# Minibinder design review: an Actinomycetota thioredoxin family protein

The target is a thioredoxin family protein from Actinomycetota.

Target sequence: MNIELFYFAGCPNWHLAKERLREALTVVGRLDLQVGLRPVETDEQARKLGFPGSPTIRINGRDPFPTADDVGSLSCRVYSTPEGLAGSPTLDQLVQALTQ

Starting binder sequence: GKTYTFKPAEALFYMSLPFAREFMEKLKEVGDIEEAFKEAYKEIAKEYPEYGLDEKVEEEFLKEFRKDPERFKEIAKKVIEERERARQ

Every structure and change in binding described here is computed, not measured.

## 1. Lys2→Arg

Lys2→Arg leaves computed binding about level with the starting design, which remains the template, the best design so far. Both residues hydrogen-bond from this binder loop to target Ser80, backbone to backbone, so exchanging one positive side chain for another probably matters little.

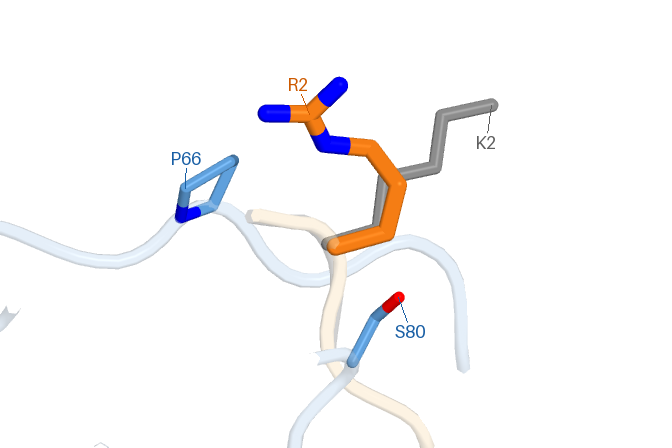
Lys2→Arg near target Pro66 and Ser80, with the old side chain gray, the new one orange and target residues blue. These views use one predicted model apiece and draw its polar contacts as dashes; some don't hold up in repeat predictions, and the text doesn't count them.

## 2. Thr3→Val

Thr3→Val ranks lower and is dropped. In the binder's strand, Thr3 hydrogen-bonds to target Pro66, Thr67, Ala68 and Arg77 and rests against Arg77 and Tyr79. Valine keeps that packing and adds target Phe65, but loses the hydrogen bonds. The side chains are similar in shape, which points to the missing hydroxyl.

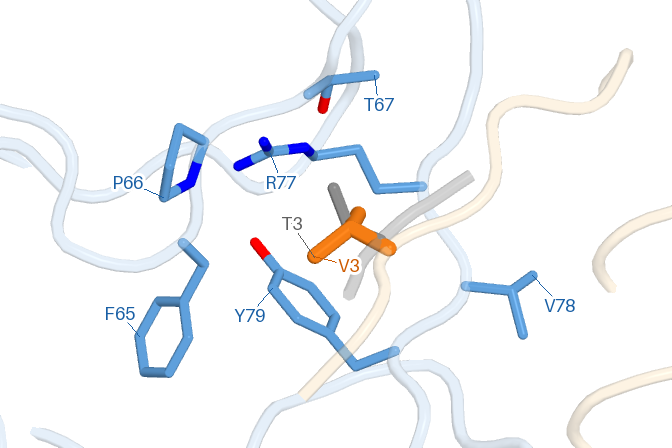
Thr3→Val among target Phe65, Pro66, Arg77 and Tyr79.

## 3. Met15→Pro

Computed binding falls sharply with Met15→Pro, and the template stands. Met15 reaches from the binder's first helix to target Pro12, Asn13, Val78, Ala86 and Gly87. The variant cannot be placed reliably; proline probably both vacates this patch and disturbs the helix.

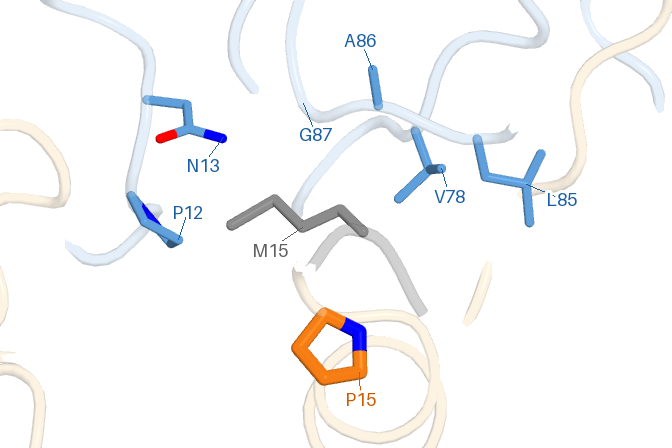
Met15→Pro laid onto the template's pose, near target Pro12, Asn13 and Val78.

## 4. Lys2→Pro

Lys2→Pro is predicted to improve binding and enters the template. Proline retains the backbone pairing with target Ser80, adds further hydrogen bonding to it and packs against target Ala68. Its ring may also steady the loop leading into the binder's strand.

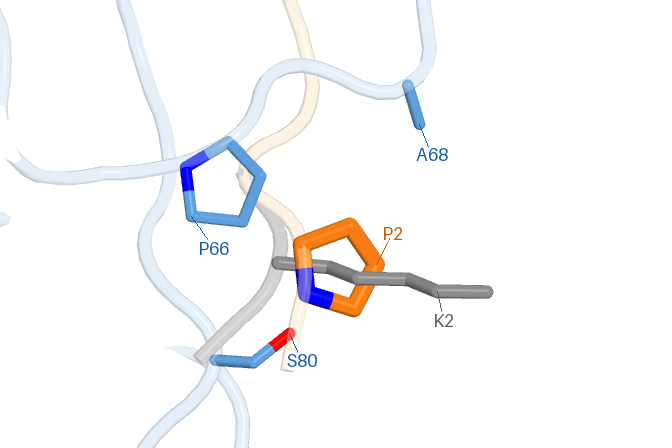
Lys2→Pro beside target Pro66, Ala68 and Ser80.

## 5. Thr3→Ser

Thr3→Ser ranks about the same and is not adopted. Serine preserves the hydrogen bonds to target Pro66, Ala68 and Arg77 and the packing with Arg77 and Tyr79, while binder Leu12 gains contact with target Pro12. Set beside the valine result, this suggests that threonine's hydroxyl matters more than its methyl.

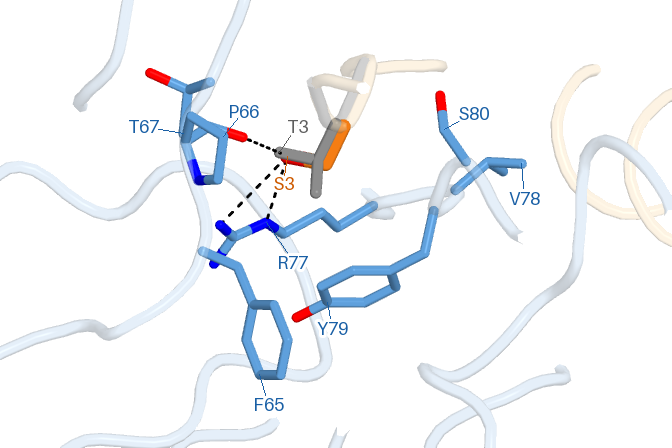
Thr3→Ser among target Pro66, Arg77 and Tyr79.

## 6. Glu50→Asn

Glu50→Asn makes a much poorer predicted binder and is rejected. This loop glutamate only grazes target Asn13 and His15; asparagine instead brushes His15, Leu16 and Glu19. Neighboring binder Tyr51 also stops packing against target Asn13. A shifted loop or the lost charge may contribute, but such light contacts do not explain the size of the drop.

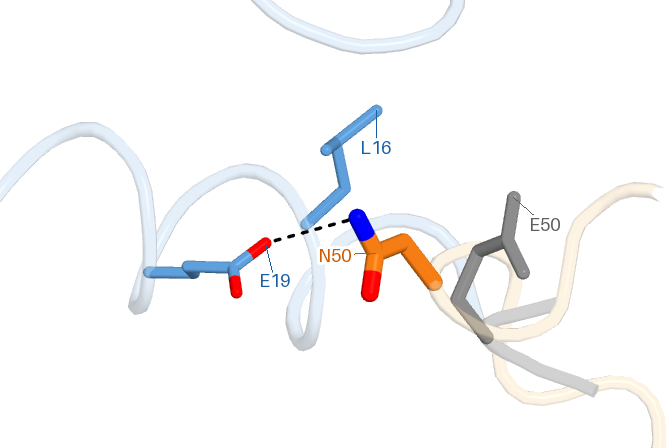
Glu50→Asn near target Leu16 and Glu19.

## 7. Pro8→Trp

Pro8→Trp is expected to hurt binding severely, so proline stays. In the binder's first helix, Pro8 sits against target Cys76. No dependable binding arrangement emerges with tryptophan, whose large ring may not fit where proline does.

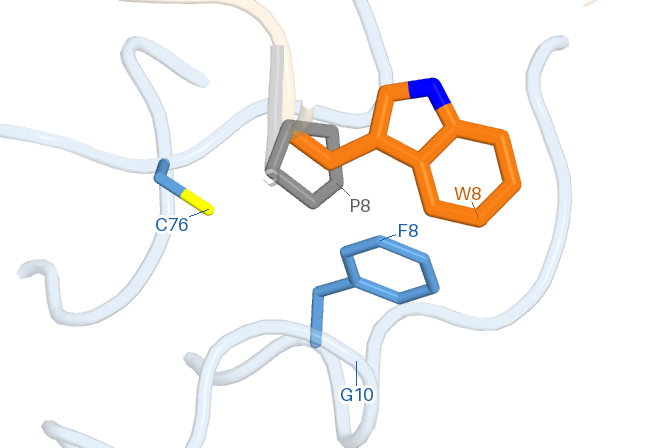
Pro8→Trp beside target Phe8, Gly10 and Cys76.

## 8. Arg87→Glu

With Arg87→Glu, computed binding is essentially unchanged, and the template is kept. Neither residue makes lasting target contact from the binder's fifth helix, which probably explains why a charge reversal is tolerated.

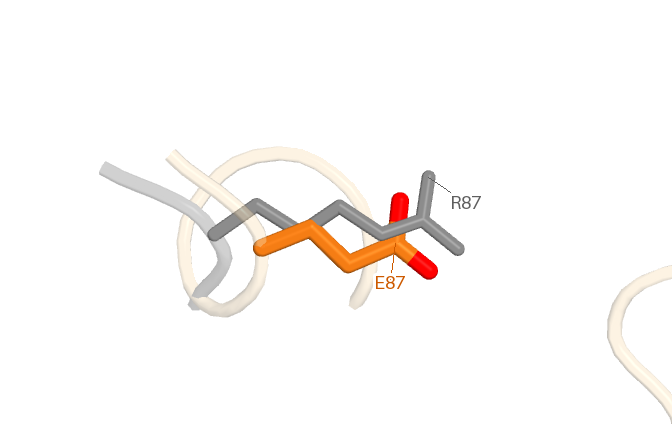
Arg87→Glu, with no target residue close enough to draw.

## 9. Thr3→Val

Thr3→Val, now on the template carrying Pro2, ranks far lower and is discarded. Threonine hydrogen-bonds to target Pro66, Ala68 and Arg77, whereas this variant's placement is too uncertain to assign contacts. Loss of the hydroxyl is again the likely cause, though it is unclear why the penalty is larger here.

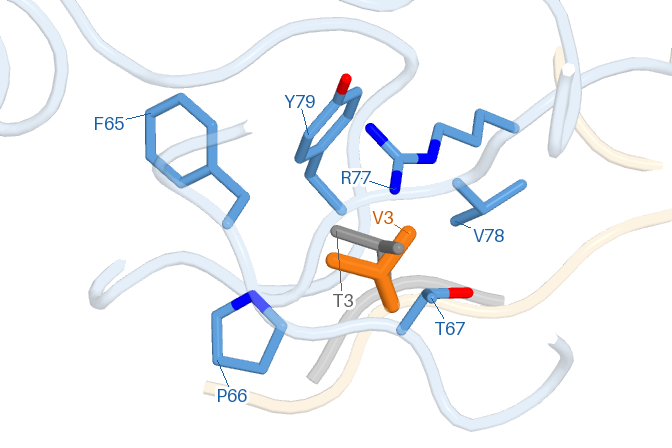
Thr3→Val near target Pro66, Thr67, Arg77 and Tyr79.

## 10. Pro8→Ser

Pro8→Ser is predicted to impair binding greatly and is set aside. The template's proline packs against target Cys76, while the serine variant yields no trustworthy complex. With both a small polar and a large aromatic replacement faring badly, proline's particular shape or backbone constraint appears important.

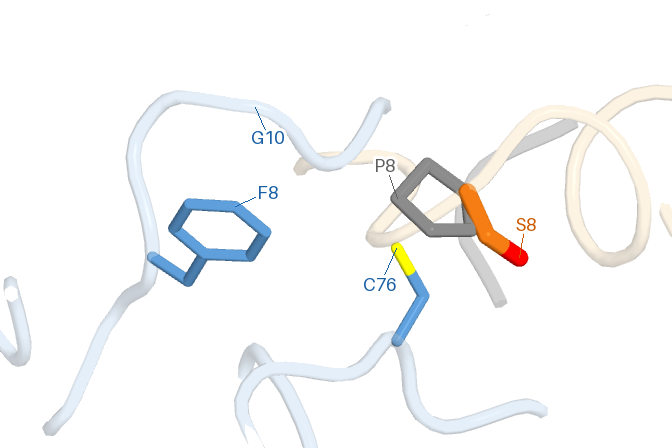
Pro8→Ser laid onto the template's pose, near target Phe8, Gly10 and Cys76.

## 11. Phe61→Met

Computed binding goes up substantially with Phe61→Met, and this variant becomes the template. Either side chain, in the binder's fourth helix, only skims target Gly10 and Pro12. The gains lie elsewhere: binder Tyr51 forms a backbone hydrogen bond with target Asn13, and binder Val57 meets target Gly10. Replacing a rigid ring with a flexible chain may let these residues settle closer to the target.

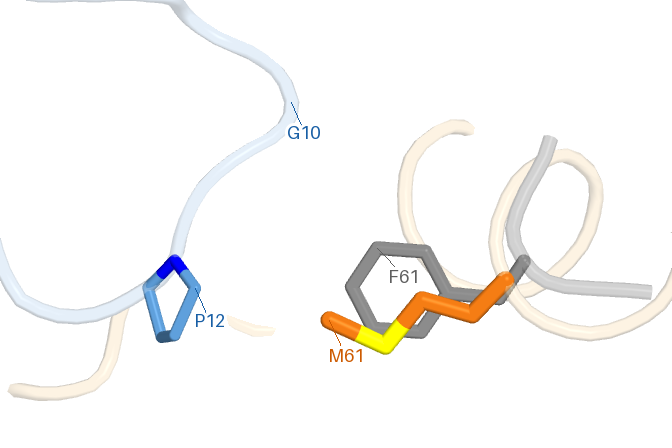
Phe61→Met near target Gly10 and Pro12.

## 12. Val57→Met

Val57→Met gives a better predicted binder and is carried forward alongside Pro2 and Met61. From the fourth helix, valine contacts target Gly10, while methionine covers both Gly10 and Cys11. Its longer nonpolar chain plausibly suits this target loop, where glycine leaves the backbone open to close approach.

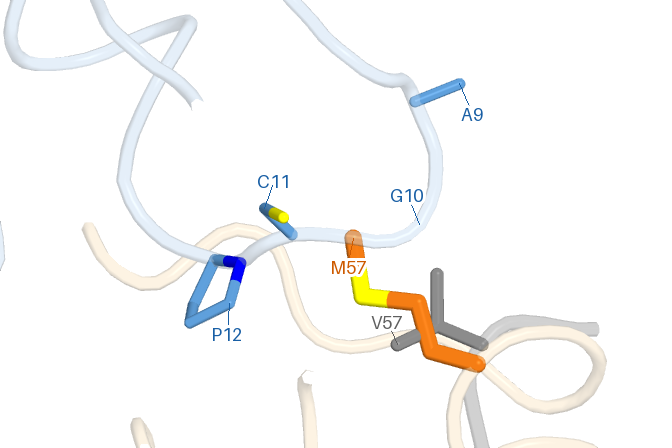
Val57→Met beside target Ala9, Gly10, Cys11 and Pro12.

## 13. Phe6→Asn

Phe6→Asn ranks far below the template and goes no further. Phe6, in the binder's strand, pairs its backbone with target Cys76 and packs against target Val78. The variant has no reliable docked position. A small polar amide is probably a poor substitute for the ring beside a hydrophobic valine.

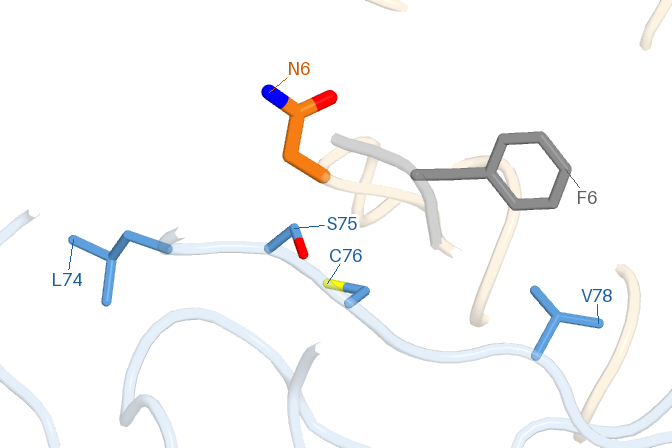
Phe6→Asn near target Ser75, Cys76 and Val78.

## 14. Pro2→Glu

Pro2→Glu sends computed binding steeply down, so the template keeps proline. Glutamate still hydrogen-bonds to target Ser80 through its backbone, but binder Thr3 loses its backbone pairing with target Pro66 and Ala68, and binder Tyr4 loses its packing against that alanine. Lost rigidity may loosen the strand. Since lysine supports those contacts in the starting design, the negative charge may also be at fault.

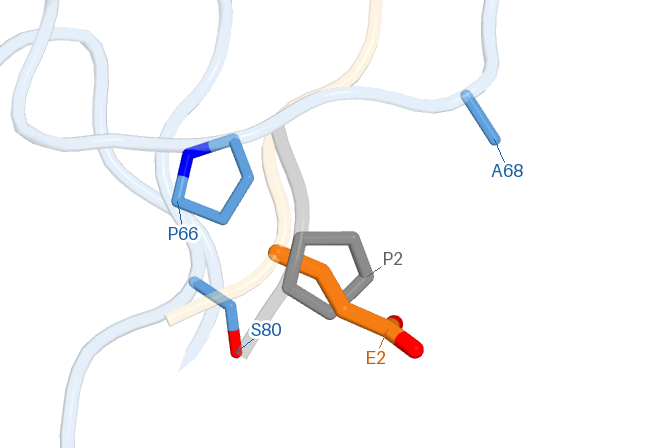
Pro2→Glu beside target Pro66, Ala68 and Ser80.

## 15. Leu53→Met

Leu53→Met makes no appreciable difference to predicted binding and is not retained. Both hydrophobic residues make only glancing contact with target Pro12 from a binder loop. Binder Met15 stops packing against target Asn13, without evident net cost.

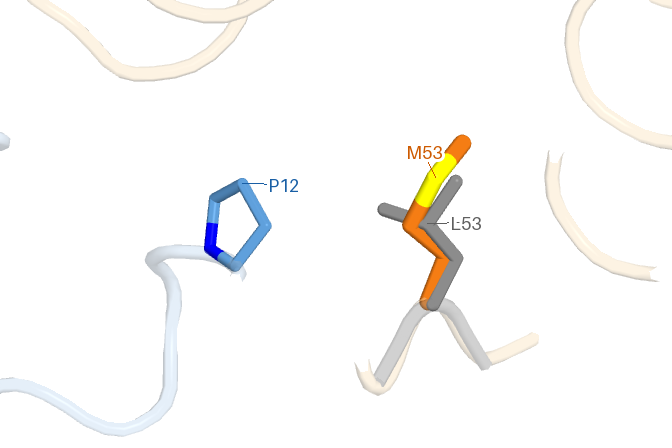
Leu53→Met near target Pro12.

## 16. Tyr51→Leu

Tyr51→Leu is expected to hurt binding, and tyrosine stays. The backbone hydrogen bond from this loop position to target Asn13 survives, but binder Met15 loses its packing with target Val78, as does binder Glu50 with target Leu16. The aromatic side chain may therefore help position other interface residues.

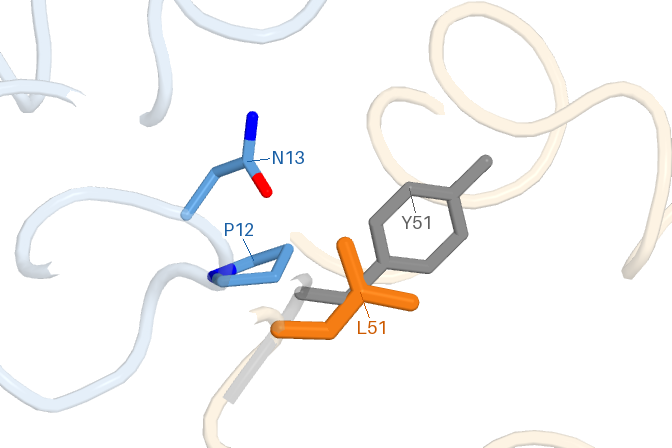
Tyr51→Leu beside target Pro12 and Asn13.

## 17. Phe6→Leu

Phe6→Leu is a far poorer predicted binder, leaving the template unchanged. Leucine keeps the backbone bond to target Cys76 and the contact with Val78, and binder Pro2 and Tyr51 gain packing with target Thr67 and Pro12, respectively. However, binder Pro2 and Thr5 lose their respective hydrogen bonds to target Ser80 and Pro52, and binder Tyr4 leaves target Leu85. Hydrophobicity alone seems insufficient; the phenyl ring may seat the whole strand.

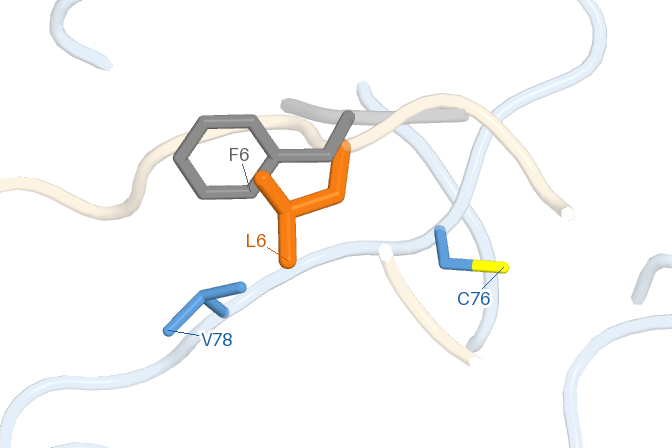
Phe6→Leu beside target Cys76 and Val78.

## The resulting design and what the target wants

The best design carries Lys2→Pro + Val57→Met + Phe61→Met. It ranks far higher than the start, and its interface is predicted with confidence.

Final sequence: GPTYTFKPAEALFYMSLPFAREFMEKLKEVGDIEEAFKEAYKEIAKEYPEYGLDEKMEEEMLKEFRKDPERFKEIAKKVIEERERARQ

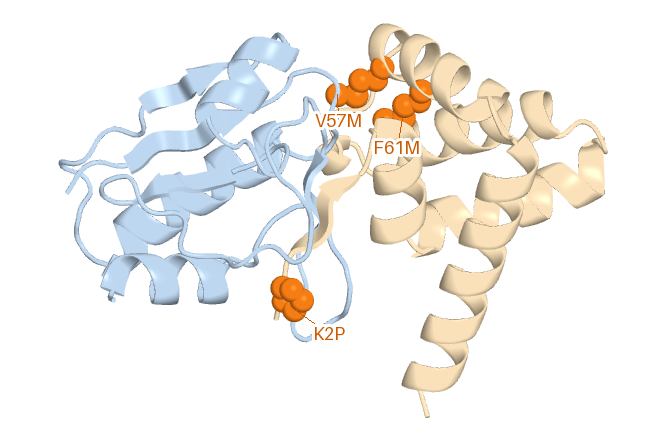
The final complex, with the target pale blue, the binder pale orange and the side chains changed from the start as orange spheres.

The predictions favor a binder strand, residues 3 to 6, whose backbone hydrogen-bonds to target Pro66, Ala68, Asp69, Cys76 and Val78. Proline is the best residue tried just before it, at position 2. Position 3 prefers a small hydroxyl-bearing side chain, threonine or serine, and position 6 prefers phenylalanine. Binder Tyr4, Thr5 and Ala11 also contact the target, but their alternatives are untested.

Beyond the strand, the models favor binder Pro8 against target Cys76, binder Met15 on the patch around target Pro12 and Val78, and flexible methionines at 57 and 61 near the target's Gly10 to Pro12 loop. Binder Glu50 and Tyr51 are worth keeping beside target Leu16 and Asn13, while positions 53 and 87 tolerate the mutations tried.

On the binder, the predictions argue against glutamate at 2, valine at 3, losing the aromatic ring at 6 or 51, replacing proline at 8, introducing proline at 15, and asparagine at 50.